# Designing a minibinder against a Tenacibaculum mobilization protein

A lone histidine stood near one end of our site, a ring able both to pack and to hydrogen-bond, on a helical surface rich in leucines and aromatic residues. That surface belonged to our target, a mobilization protein from Tenacibaculum.

The target sequence was: MLPKGRKFFKVFLENMNRNKLVKFRVTGLEKLAIENRAKNTGLSTSEFCRNTALGTTVKSKFTAEEFEVYNTLTIYHKNFTALSNLFKRKDPSLSNEVSLLAKQIKSHLDKIK

We began with this 69-residue minibinder: MSDEEKEQERYIRIAESLLDLLEEAAELYKKYIKLVPDPGPKVGAAALIEAMPGLASLIRERLKKLREQ

Every structure and outcome here was computed, and none was measured. Each step started from the best design so far, which I will call the incumbent.

## Step 1: M52H

The first substitution was M52H, and the predicted outcome for binding was a steep decline. Methionine, on the binder's second helix, had rested against target L101, whereas histidine found no lasting partner. Binder Y32 and P41 also lost interactions with target H108. A polar ring probably made a poor stand-in for a flexible, oily chain.

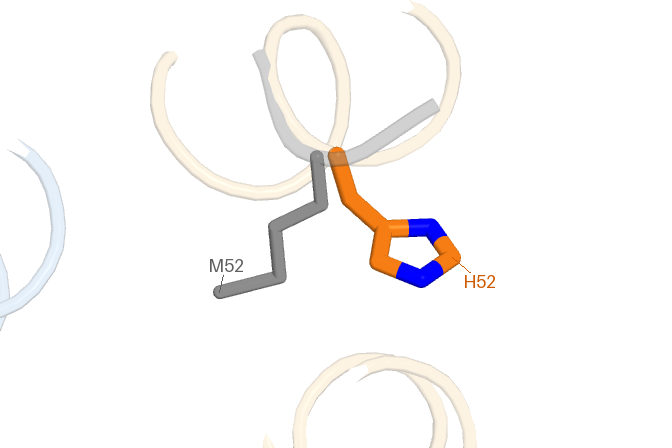
M52H, with the old binder laid onto the new pose, the old side chain gray and the new one orange; target residues, blue in these close-ups, are too distant to appear. Each close-up shows one of several predicted models, with close polar atoms joined by dashes; the text follows the consensus of the predictions, so the two can differ.

## Step 2: M52K

With M52K, binding was likely to be far poorer. Lysine only grazed target L101, and binder L48 shifted from target I105 toward L101. Lysine is long and flexible like methionine, so the position appeared to need nonpolar character as well as reach.

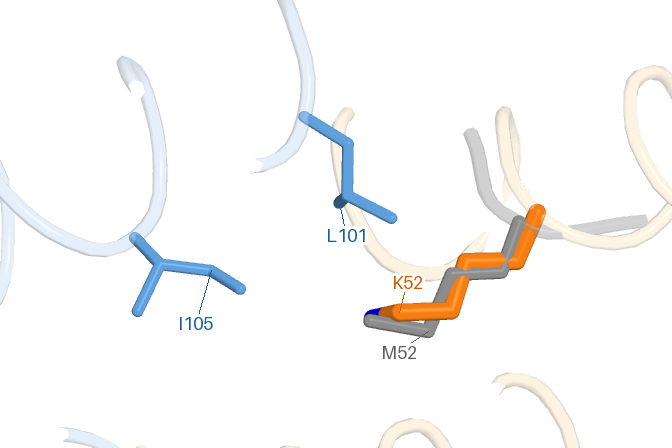
M52K beside target L101 and I105.

## Step 3: L21F

The predicted affinity conferred by L21F trailed that of the incumbent. Leucine, midway along the binder's first helix, had nestled against target Y76, N79 and F80. Phenylalanine kept those partners and added L83, but binder Y32 lost target V69. The bigger ring may have disturbed how the helix sat.

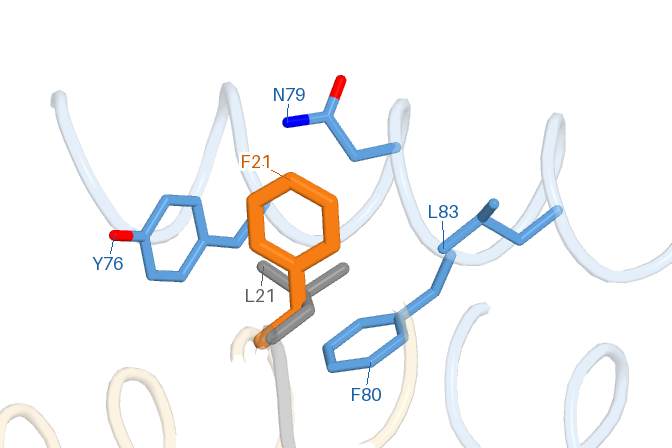
L21F with target Y76, N79, F80 and L83.

## Step 4: L21K and L22V

With L21K and L22V in place, modelled binding fell sharply. Both new residues still touched target F80, but lysine gave up Y76, and farther away binder Y11 lost its hydrogen bond to target D91. A charge beside aromatic rings was a plausible cost, although the substitutions were not tested separately.

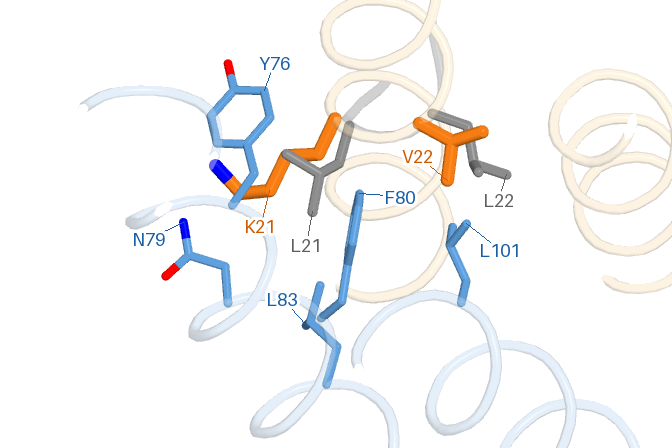
L21K and L22V with target Y76, N79, F80, L83 and L101.

## Step 5: Y29V

The Y29V variant was expected to bind far less avidly than the incumbent. This first-helix tyrosine had lain against target L73 and H108 and hydrogen-bonded to the histidine. The variant could not be placed reliably, so I can only infer that valine lacked the necessary reach, the hydroxyl, or both.

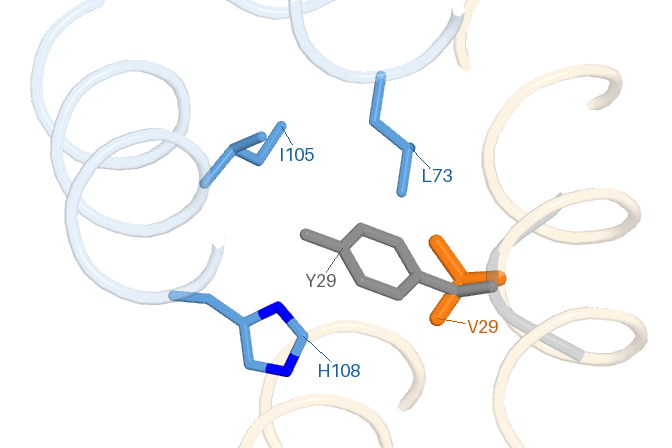
Y29V laid onto the earlier design's pose, with target L73, I105 and H108.

## Step 6: L21A

Next came L21A, and the computed outcome was a large decline in binding. Alanine still met target Y76 and F80 but fell short of N79, and a new salt bridge from binder E7 to target K90 did not compensate. Since phenylalanine had also lost ground, leucine's particular size and shape seemed to matter.

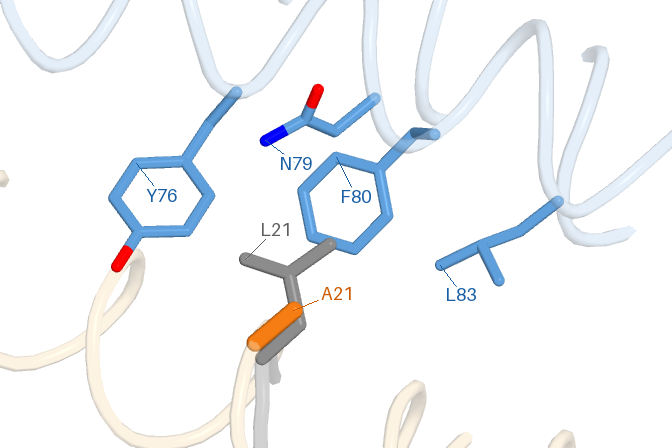
L21A facing target Y76, N79, F80 and L83.

## Step 7: L22F and Y29F

Once L22F and Y29F were made, binding was predicted to be much poorer. Binder L22 had touched target F80, and Y29 had bonded to target H108 through a hydroxyl that phenylalanine lacks. No trustworthy arrangement emerged for the variant, so the missing hydroxyl and the extra bulk at position 22 both remained suspects.

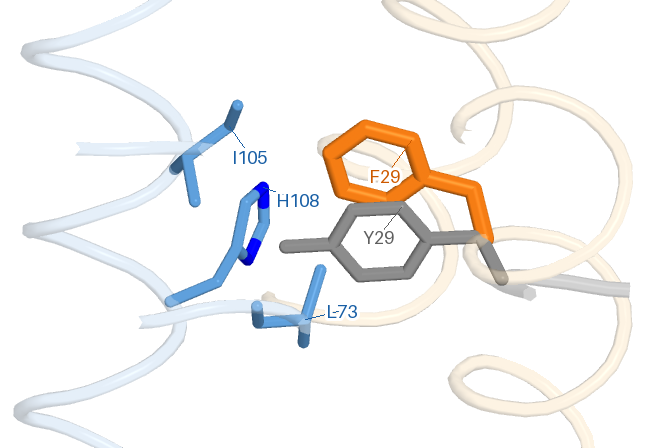
Y29F with target L73, I105 and H108.

## Step 8: A15L

The computed affinity conferred by A15L exceeded that of the incumbent. On the first helix, alanine had just brushed target F87, and leucine brushed L94 instead, while binder A25 lost touch with target Y76. A little more hydrophobic cover may have helped, but such faint contacts did not really explain the gain. A15L was carried forward.

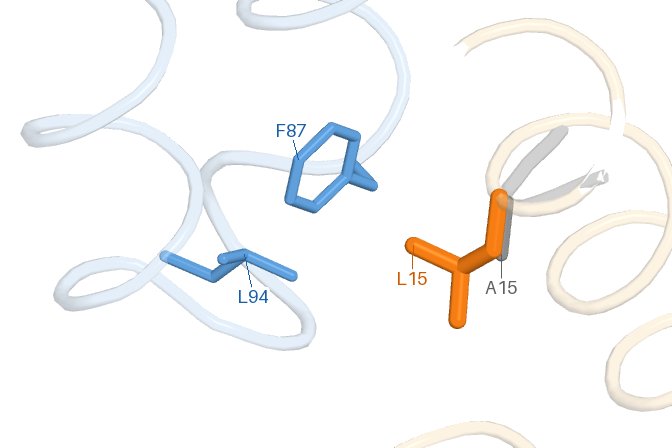
A15L near target F87 and L94.

## Step 9: A25S

With A25S in place, predicted binding rose. Serine sat against target F80 just as alanine had, keeping this first-helix position small. Its hydroxyl showed no hydrogen bond to the target, so the contacts left the improvement unexplained. A25S joined A15L in the incumbent.

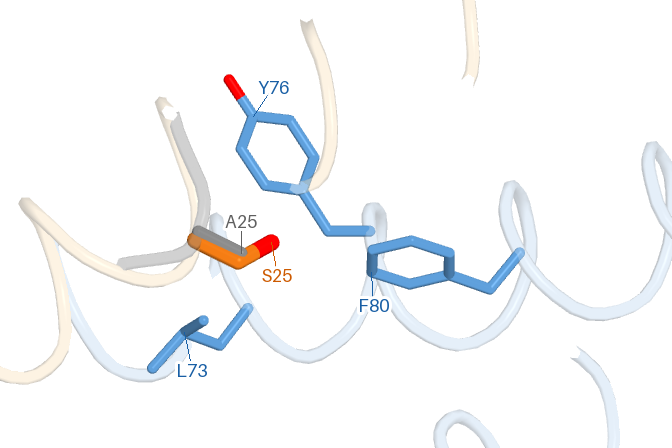
A25S with target L73, Y76 and F80.

## Step 10: L22Y and V36K

The variant with L22Y and V36K was expected to bind much less avidly than the incumbent. Tyrosine extended beyond target F80 to V98 and L101. Lysine, in the binder's loop, kept target E66, added F62 and hydrogen-bonded to the backbone of K61. Wider contact was therefore no guarantee of benefit. The ring might have crowded the interface, but neither substitution could be blamed alone.

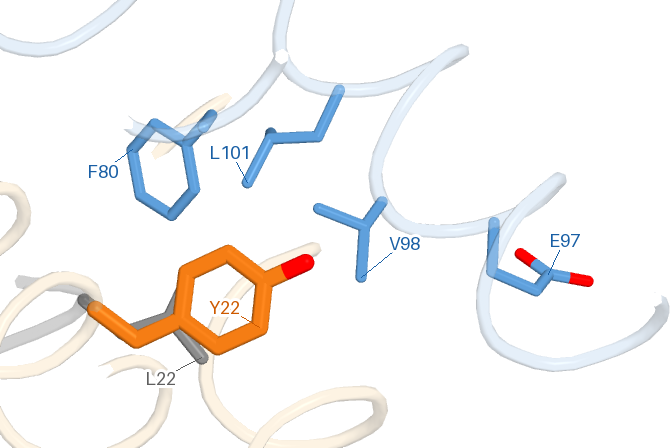
L22Y with target F80, E97, V98 and L101.

## Step 11: E24K and L28Q

The binder then received E24K and L28Q, and the predicted outcome was an improvement. On the first helix, lysine stayed against target Y76 without glutamate's hydrogen bond. Glutamine kept target T72, L73 and Y76 but released V69. Both side chains can pack through their methylene groups, yet the contacts offered no clear reason for a gain. The two entered the incumbent together, their separate contributions unknown.

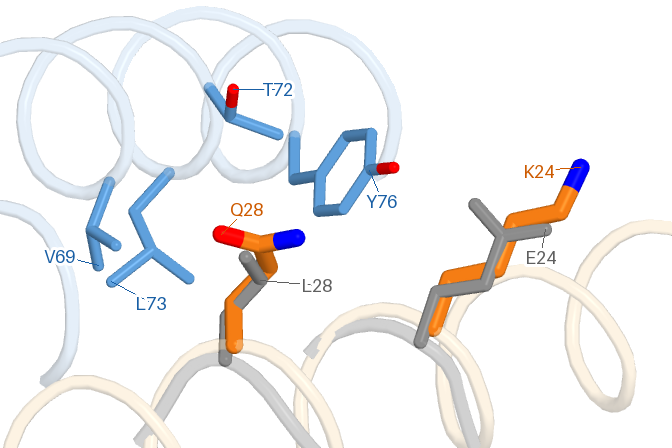
E24K and L28Q with target V69, T72, L73 and Y76.

## Step 12: L21Y

With L21Y, binding was predicted to be far poorer. Tyrosine retained leucine's partners, reached target L83 and hydrogen-bonded to N79. Meanwhile, binder S17 lost target L83, binder Y11 stopped packing against target D91, and binder R62 left target L94. As with phenylalanine, a ring here seemed to gain local contact at the expense of the wider fit.

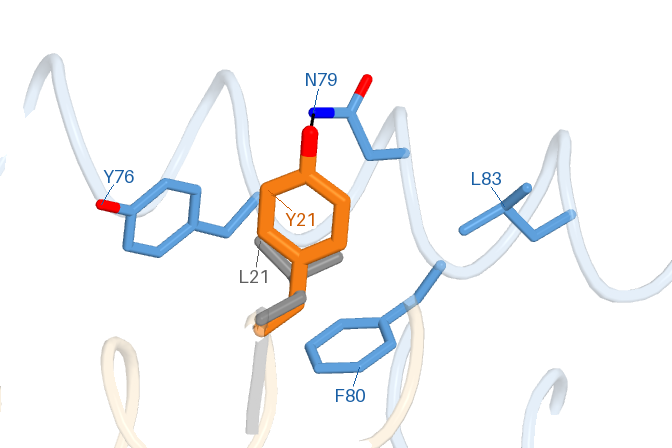
L21Y with target Y76, N79, F80 and L83, the old binder laid onto the new pose.

## Step 13: L48F

The modelled affinity conferred by L48F trailed the incumbent's by a wide margin. This second-helix leucine had spanned target Q104, I105 and H108. Phenylalanine kept only I105 of these and picked up L101, while binder Y32 lost target H108 and binder L55 lost target V98. A flat, rigid ring probably fitted this spot less well than a branched chain.

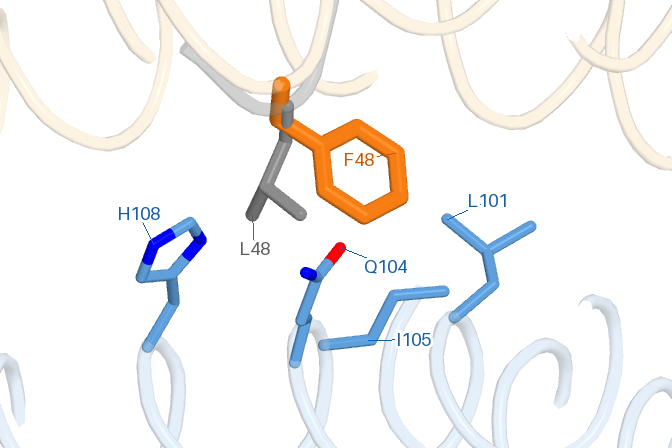
L48F with target L101, Q104, I105 and H108.

## Step 14: Y11M and R62Y

With Y11M and R62Y in place, computed binding fell. The original residues, one from each binder helix, had converged on D91 in the target's loop, Y11 with a hydrogen bond and R62 with a salt bridge. Methionine still lay against target F87 and K90, and the new tyrosine touched D91, but both polar links were gone. Their loss was the likely cost, though I could not apportion it.

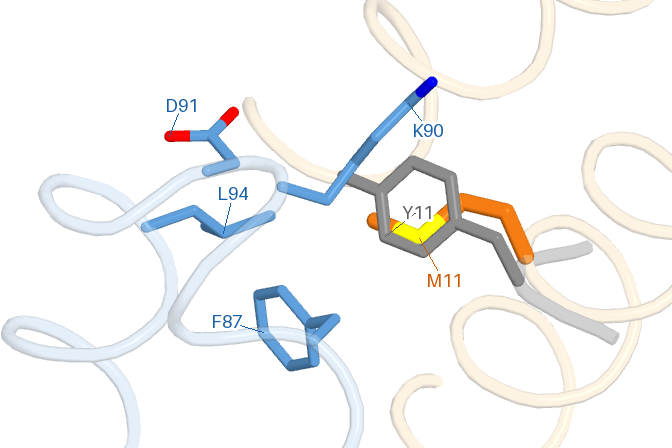
Y11M with target F87, K90, D91 and L94.

## Step 15: R10L and K31L

The variant with R10L and K31L was expected to bind about as well as the incumbent, which therefore stayed. Near the start of the first helix, L10 lost arginine's hydrogen bond to the backbone of target L86 and found no stable replacement. Near the other end, L31 met target V69 as lysine had. Neither charge seemed essential, unless opposing effects had cancelled.

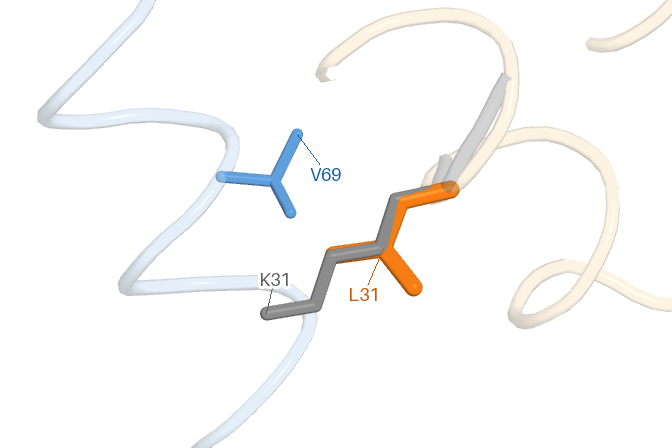
K31L beside target V69.

## Step 16: I14F

The substitution I14F brought a predicted decline in binding. Isoleucine, on the first helix, had engaged target L86 and F87. Phenylalanine held only F87, and binder S17 lost target L83. The compact, branched side chain apparently followed this surface more closely.

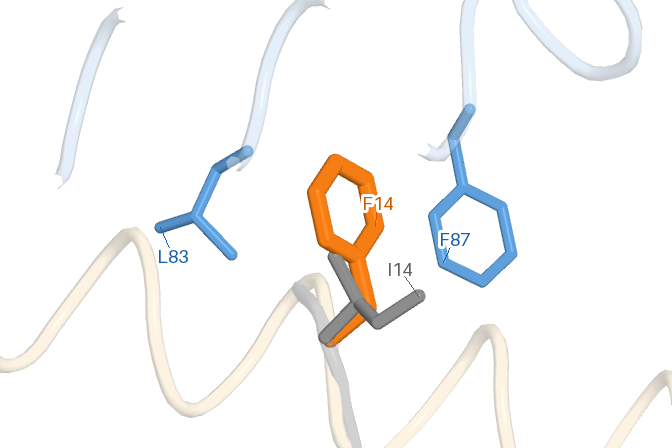
I14F with target L83 and F87, the old binder laid onto the new pose.

## The final design

The best design was the incumbent from step 11, carrying A15L, E24K, A25S and L28Q. It was predicted to bind far better than the starting design, and its interface was modelled with confidence.

Its sequence was: MSDEEKEQERYIRILESLLDLLEKSAEQYKKYIKLVPDPGPKVGAAALIEAMPGLASLIRERLKKLREQ

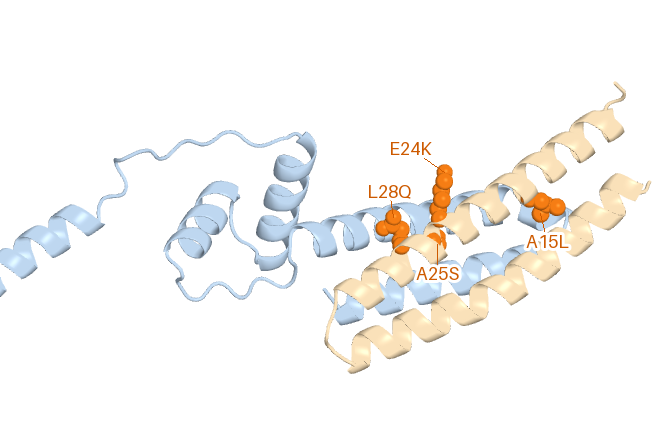
The final complex, with the target pale blue, the binder pale orange and the side chains changed by A15L, E24K, A25S and L28Q as orange spheres.

## What this target wanted from a binder

The predictions favored a core of nonpolar, nonaromatic side chains: binder I14 against target L86 and F87, binder L21 against target Y76, N79 and F80, binder L48 against target Q104, I105 and H108, and binder M52 against target L101. They also favored polar anchors on either side, with binder Y29 bonded to target H108, and binder Y11 and R62, tested only together, holding target D91.

The predicted gains came around that core, from leucine at binder position 15, serine at 25, and lysine at 24 paired with glutamine at 28. The predictions argued against aromatic rings at 14, 21 and 48, against shrinking 21 or 29, and against polar or charged residues at 52. Leucine also looked safest at 22, although every replacement there came with a second substitution. Across this site, a side chain's fit appeared to matter more than how much of the target it touched.